Side-chain substitutions in a minibinder against a GNAT acetyltransferase domain

The site on this target, an acetyltransferase (GNAT) domain-containing protein from the Terrabacteria group, poses a problem of mixed chemistry. Its largely helical surface sets a tryptophan and several leucines among carboxylates, histidines and arginines, so a binder must cover nonpolar patches without leaving the neighbouring polar groups short of partners.

The target sequence is: MILDLSDDTVLHELWTVQRLAYAVEAEIIGFDGIPPLHESLEELRACGETFLGLHDEEGLVGAVSYRLDGSTVDIHRLVVHPRAFRRGIASRLLDALPEGPQVVSTGTGNEPALRLYRKRGFVETGTREIGPGVSLTDLSRP

The starting 80-residue minibinder is: MLSIRYSSPEAREKIAREIIDSMAFRARRRKGDQPFREFLALLRLNFPSEEEREAIIERAMEENPDVAERLRRFLEREAQ

Every structure and binding outcome described here comes from computation rather than experiment. Each round alters the running best and is compared with it, and all substitutions are in the binder.

In round 1, the Arg26Leu form of the binder is predicted to grip the target far more tightly. Arg26, in helix 1, lies against target His12 and Thr16 and hydrogen bonds to the threonine. Leucine keeps only the His12 contact, and binder Ser22 also loses its bond to target Thr16. A gain despite these losses suggests that a compact nonpolar side chain suits this spot better than a long charged one. Leu26 is carried forward.

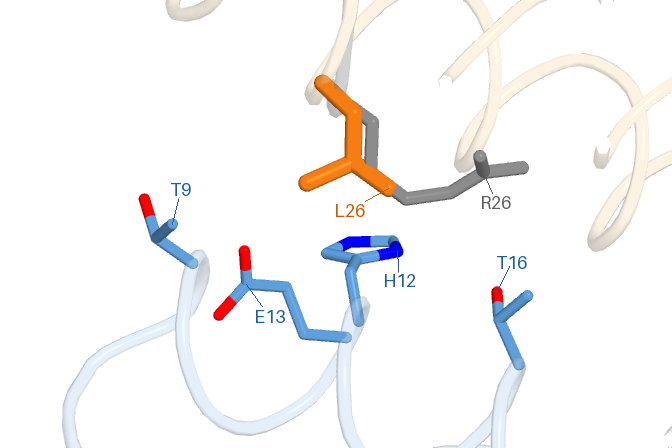
Arg26Leu beside target Thr9, His12, Glu13 and Thr16, with the old side chain in gray, the new one in orange and target residues in blue. Only one of the repeated predictions is pictured each time, with dashes for its possible hydrogen bonds; the text counts only contacts that most of the models share.

Round 2, Ser22Leu, is a large predicted regression from the running best. Ser22, in helix 1, hydrogen bonds to target His12 and nestles against that residue and Trp15. With leucine, the binder cannot be placed on the target with confidence, so the new contacts are unknown. The larger side chain probably lacks room.

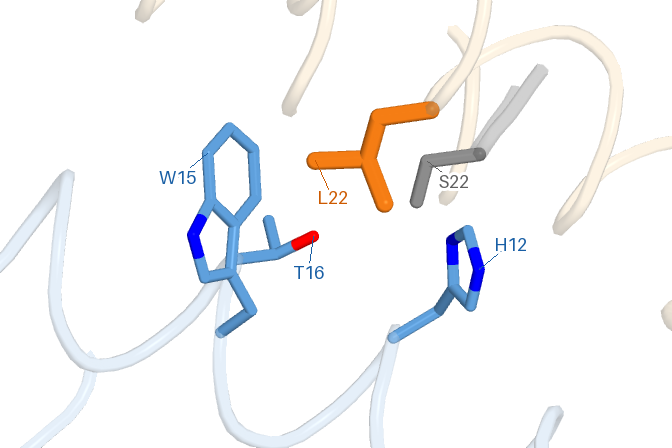
Ser22Leu with target His12, Trp15 and Thr16.

In round 3, Ile15His in helix 1 is modelled to disfavor binding. Isoleucine rests on target Trp15, whereas histidine hydrogen bonds to target Arg19 and touches His38. Binder Glu18 also loses its bond to the backbone of target Leu41, and binder Ser22 its packing against target His12. The new polar contact apparently does not repay these losses, and Ile15 stays.

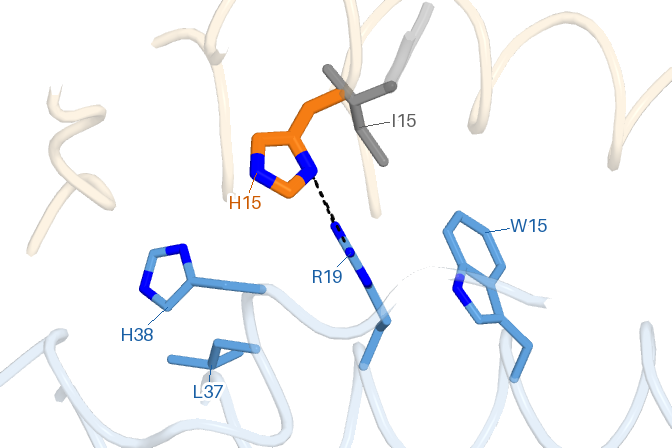
Ile15His with target Trp15, Arg19, Leu37 and His38.

In round 4, Ile15Pro is predicted to weaken binding. Proline gives up the contact with target Trp15, finds no lasting replacement, and may also distort the helix. Both substitutions at this position abandon the indole ring, which points to the value of nonpolar packing there.

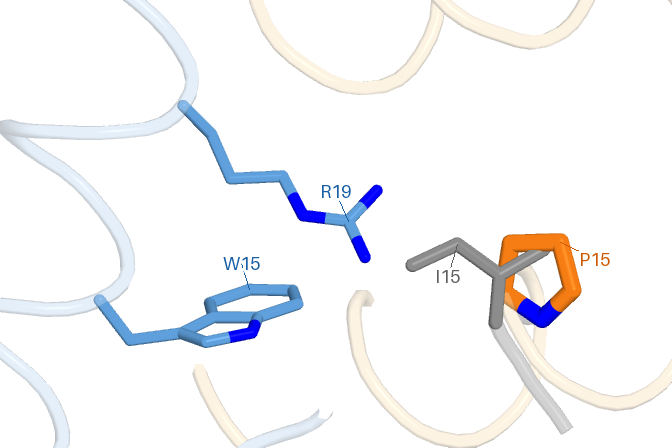
Ile15Pro with target Trp15 and Arg19.

The Ile4Phe form in round 5 is expected to hold the target less tightly. Ile4, in the binder's N-terminal loop, touches target Leu37, and phenylalanine extends this to Asp32 and His38. The wider contact does not explain the decline, and isoleucine is retained.

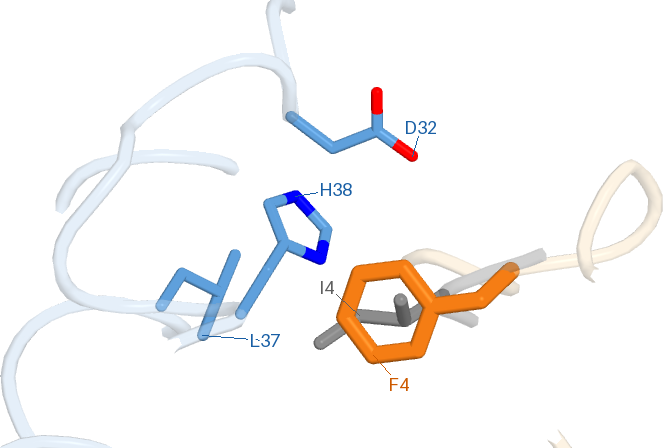
Ile4Phe with target Asp32, Leu37 and His38.

Round 6, Phe25Leu, is a computed improvement on the running best. Both side chains reach from helix 1 to target Asp8, Thr9 and His12, so a change of partners is not the cause. Leucine may simply fit this polar stretch more easily than a rigid ring. Leu25 joins Leu26 in the running best.

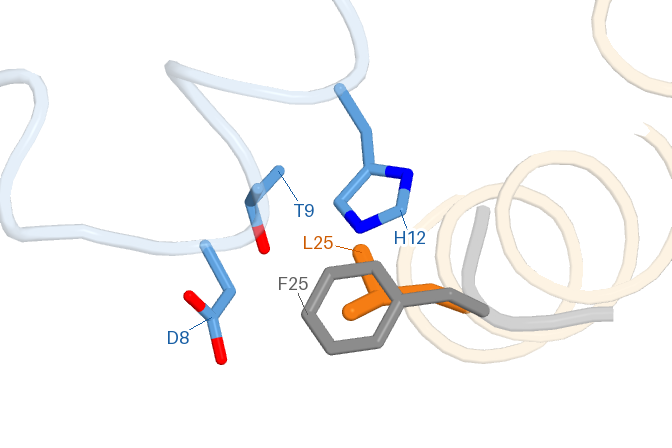
Phe25Leu with target Asp8, Thr9 and His12.

In round 7, Glu18Asp, Leu26Asn and Ala41Val together are predicted to disfavor binding strongly. In helix 1, the shorter Asp18 still touches target Trp15 and Leu41 but loses Ser40 and the hydrogen bond to the Leu41 backbone. Asn26 exchanges packing against target His12 and Glu13 for a bond to Thr16, while Val41 in helix 2 firms up a marginal contact with target Leu20. Binder Arg30 also comes near the like charge of target Arg83. No single substitution can be blamed, and none is kept.

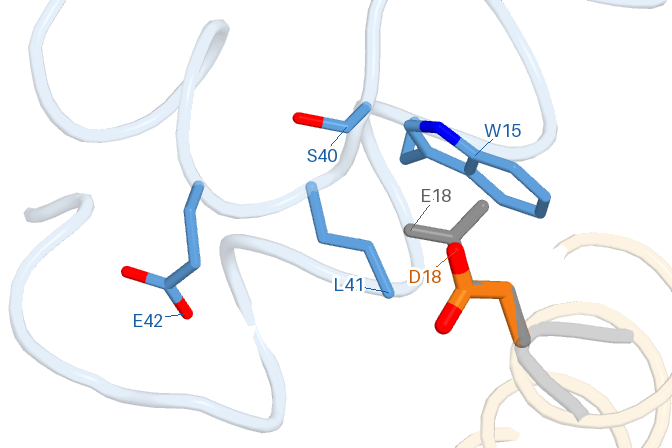
Glu18Asp with target Trp15, Ser40, Leu41 and Glu42.

In round 8, Asn46Trp is predicted to weaken binding. Asn46, in helix 2, only grazes target Arg19, while tryptophan covers Arg19, Leu37 and His38. However, binder Ile4 loses target Leu37, binder Leu2 loses target Asp32, and binder Tyr6 no longer bonds to target Arg19. The bulky ring plausibly displaces the binder's own N-terminal loop.

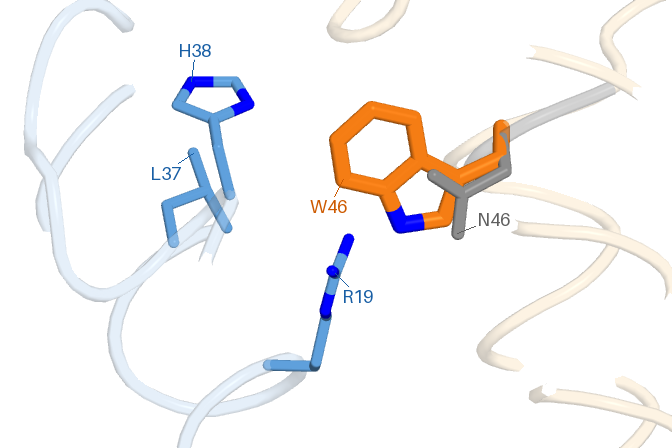
Asn46Trp with target Arg19, Leu37 and His38.

The round 9 form, carrying Leu2Arg, Glu18Ser and Ala41Leu, is modelled to grip less tightly. Leu2 lies against target Ala26 and Asp32, but arginine merely skims that region. Ser18 keeps only target Trp15, losing the backbone hydrogen bond, while the binder's new Leu41 meets target Leu20. The individual effects cannot be separated, and the running best stands.

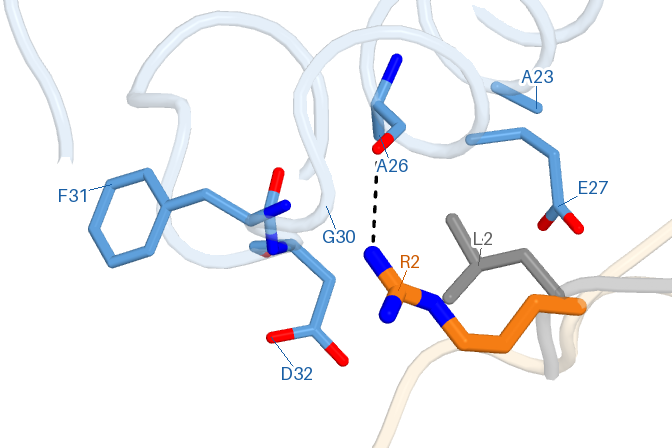
Leu2Arg with target Ala26, Glu27, Gly30, Phe31 and Asp32.

In round 10, Arg30Tyr, in the loop after helix 1, has an essentially neutral influence on predicted binding. Arginine forms a salt bridge with target Glu13 and a hydrogen bond to the Glu58 backbone. Tyrosine instead hydrogen bonds to Glu13 and lies against Glu13, Glu58 and Gly59. The exchange appears roughly even and is not adopted in this round.

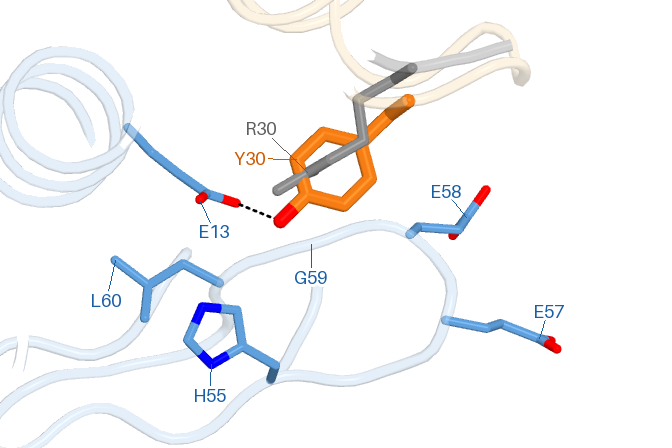
Arg30Tyr with target Glu13, Glu58 and Gly59 and their neighbours.

In round 11, Met1Arg is predicted to leave binding about the same. Either side chain at the binder's terminus only brushes target Glu27, and the added positive charge forms no salt bridge. Met1 remains.

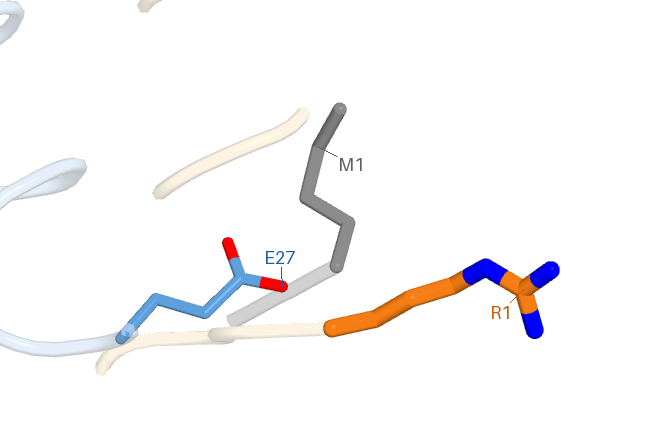
Met1Arg with target Glu27.

The Glu18Leu form in round 12 is expected to grip the target far less tightly. Leucine preserves contact with target Trp15 and Leu41, but loses Ser40 and cannot hydrogen bond to the Leu41 backbone. Binder Leu26 also parts from target His12. Every replacement of Glu18 lacks the backbone bond, and this isolated case suggests that the bond matters greatly.

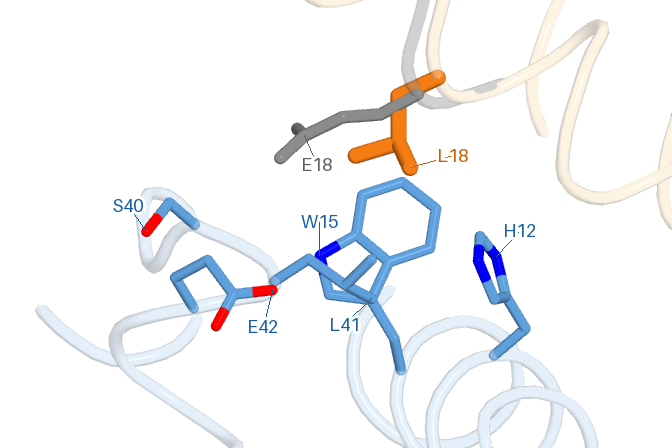
Glu18Leu with target His12, Trp15, Ser40 and Leu41.

Round 13, combining Leu25Arg, Arg29Ile and Leu45Asp, brings little predicted change from the running best. Arg25 keeps the leucine's partners and adds a salt bridge to target Asp8, while Ile29 in helix 1 gives up a hydrogen bond to target Thr9. Asp45 in helix 2 touches target Ala23 as leucine does. Gains and losses may cancel, and the set is not carried forward.

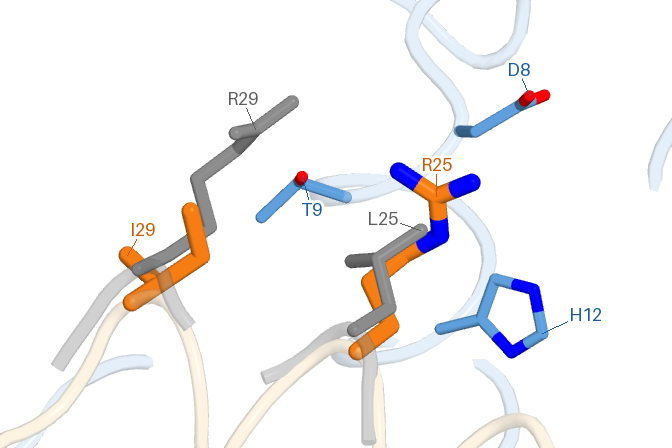
Leu25Arg and Arg29Ile with target Asp8, Thr9 and His12.

In round 14, Leu2Tyr has a roughly neutral effect on modelled binding. Tyrosine retains target Ala26 and Asp32, adds Glu27 and hydrogen bonds to Asp32. Such a bond on a terminal loop may be worth little more than the bonds to water that it replaces. Leu2 stays.

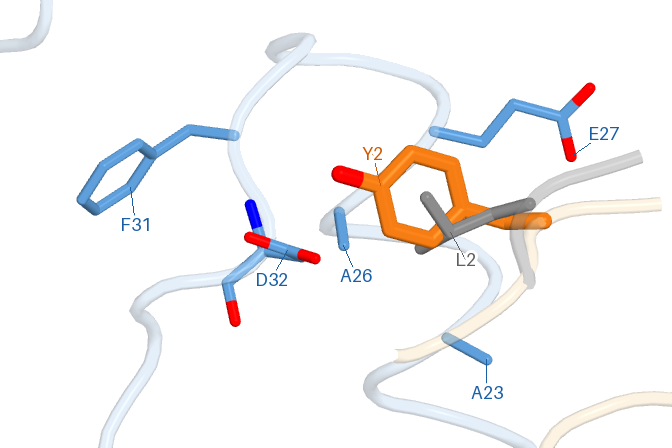
Leu2Tyr with target Ala26, Glu27 and Asp32 and their neighbours.

In round 15, Arg30Tyr, Glu38Asp and Asn46Tyr together are predicted to strengthen binding. Tyr30 again replaces the salt bridge to target Glu13 with a hydrogen bond and packing. Asp38, in helix 2, keeps the glutamate's contact with target Thr16 and its bond to His81, and adds Leu20. Tyr46 turns a glancing contact with target Arg19 into packing and a hydrogen bond, and also bonds to the Leu37 backbone. Binder Tyr6 switches from target Arg19 to His38, which binder Ile4 now touches too, while binder Leu2 leaves target Ala26 and Asp32.

Because Arg30Tyr alone is neutral, the gain probably involves Asp38, Tyr46 or an interplay among the substitutions. Unlike Trp46, Tyr46 supplies a new hydrogen bond to target Arg19 as binder Tyr6 lets go, although its contribution is not isolated. All three substitutions are carried forward.

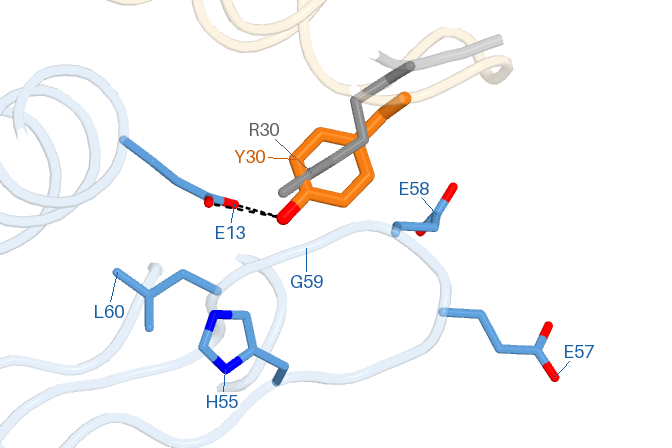
Arg30Tyr with target Glu13, His55, Glu57, Glu58, Gly59 and Leu60.

The Leu26Ile form in round 16 is predicted to grip about as tightly as the running best. Leu26 here touches target Glu13, and isoleucine adds His12, while binder Arg29 gains a salt bridge to target Asp7. The result fits a preference for a compact nonpolar residue of either shape, and Leu26 is retained.

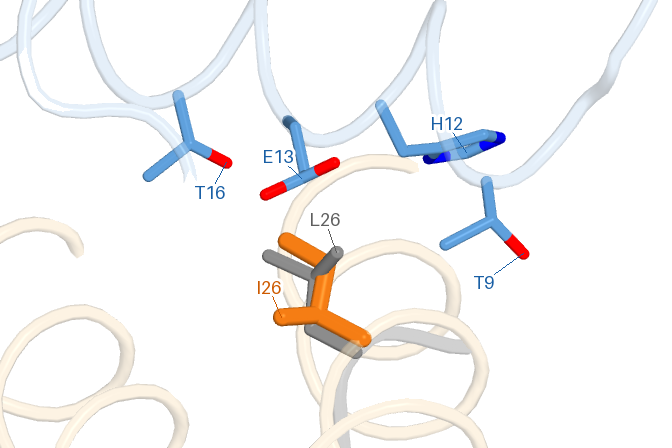
Leu26Ile with target Thr9, His12, Glu13 and Thr16.

The best design overall is that of round 15, carrying Phe25Leu, Arg26Leu, Arg30Tyr, Glu38Asp and Asn46Tyr. It is predicted to bind far better than the starting design, and its interface is modelled with confidence.

Its sequence is: MLSIRYSSPEAREKIAREIIDSMALLARRYKGDQPFRDFLALLRLYFPSEEEREAIIERAMEENPDVAERLRRFLEREAQ

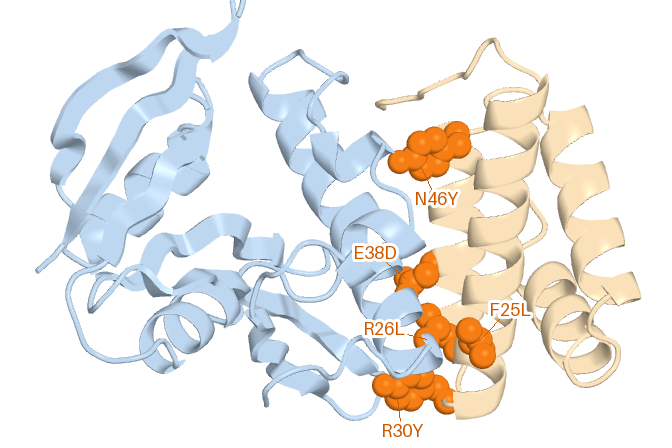
The whole final complex, with the target in pale blue, the binder in pale orange and the side chains that differ from the start as orange spheres.

The predictions favor a binder anchored by helix 1 along target His12 and Trp15. They prefer isoleucine at binder position 15 to cover the tryptophan, glutamate at 18 to reach the target Leu41 backbone, and a small serine at 22 to bond with the histidine. Position 26 is best served by leucine or isoleucine, and position 25 by leucine over phenylalanine. Binder Tyr30, Asp38 and Tyr46 are favored as a set, offering hydrogen bonds to target Glu13, His81 and Arg19 respectively, while the single substitutions at binder positions 1 and 2 make little difference.

The predictions argue against bulk at binder position 22, loss of the glutamate at 18, arginine at 26, histidine or proline at 15, phenylalanine at 4 and tryptophan at 46. On this surface they favor side chains that fit while preserving the key existing interactions, and extra contact alone does not reliably improve modelled binding.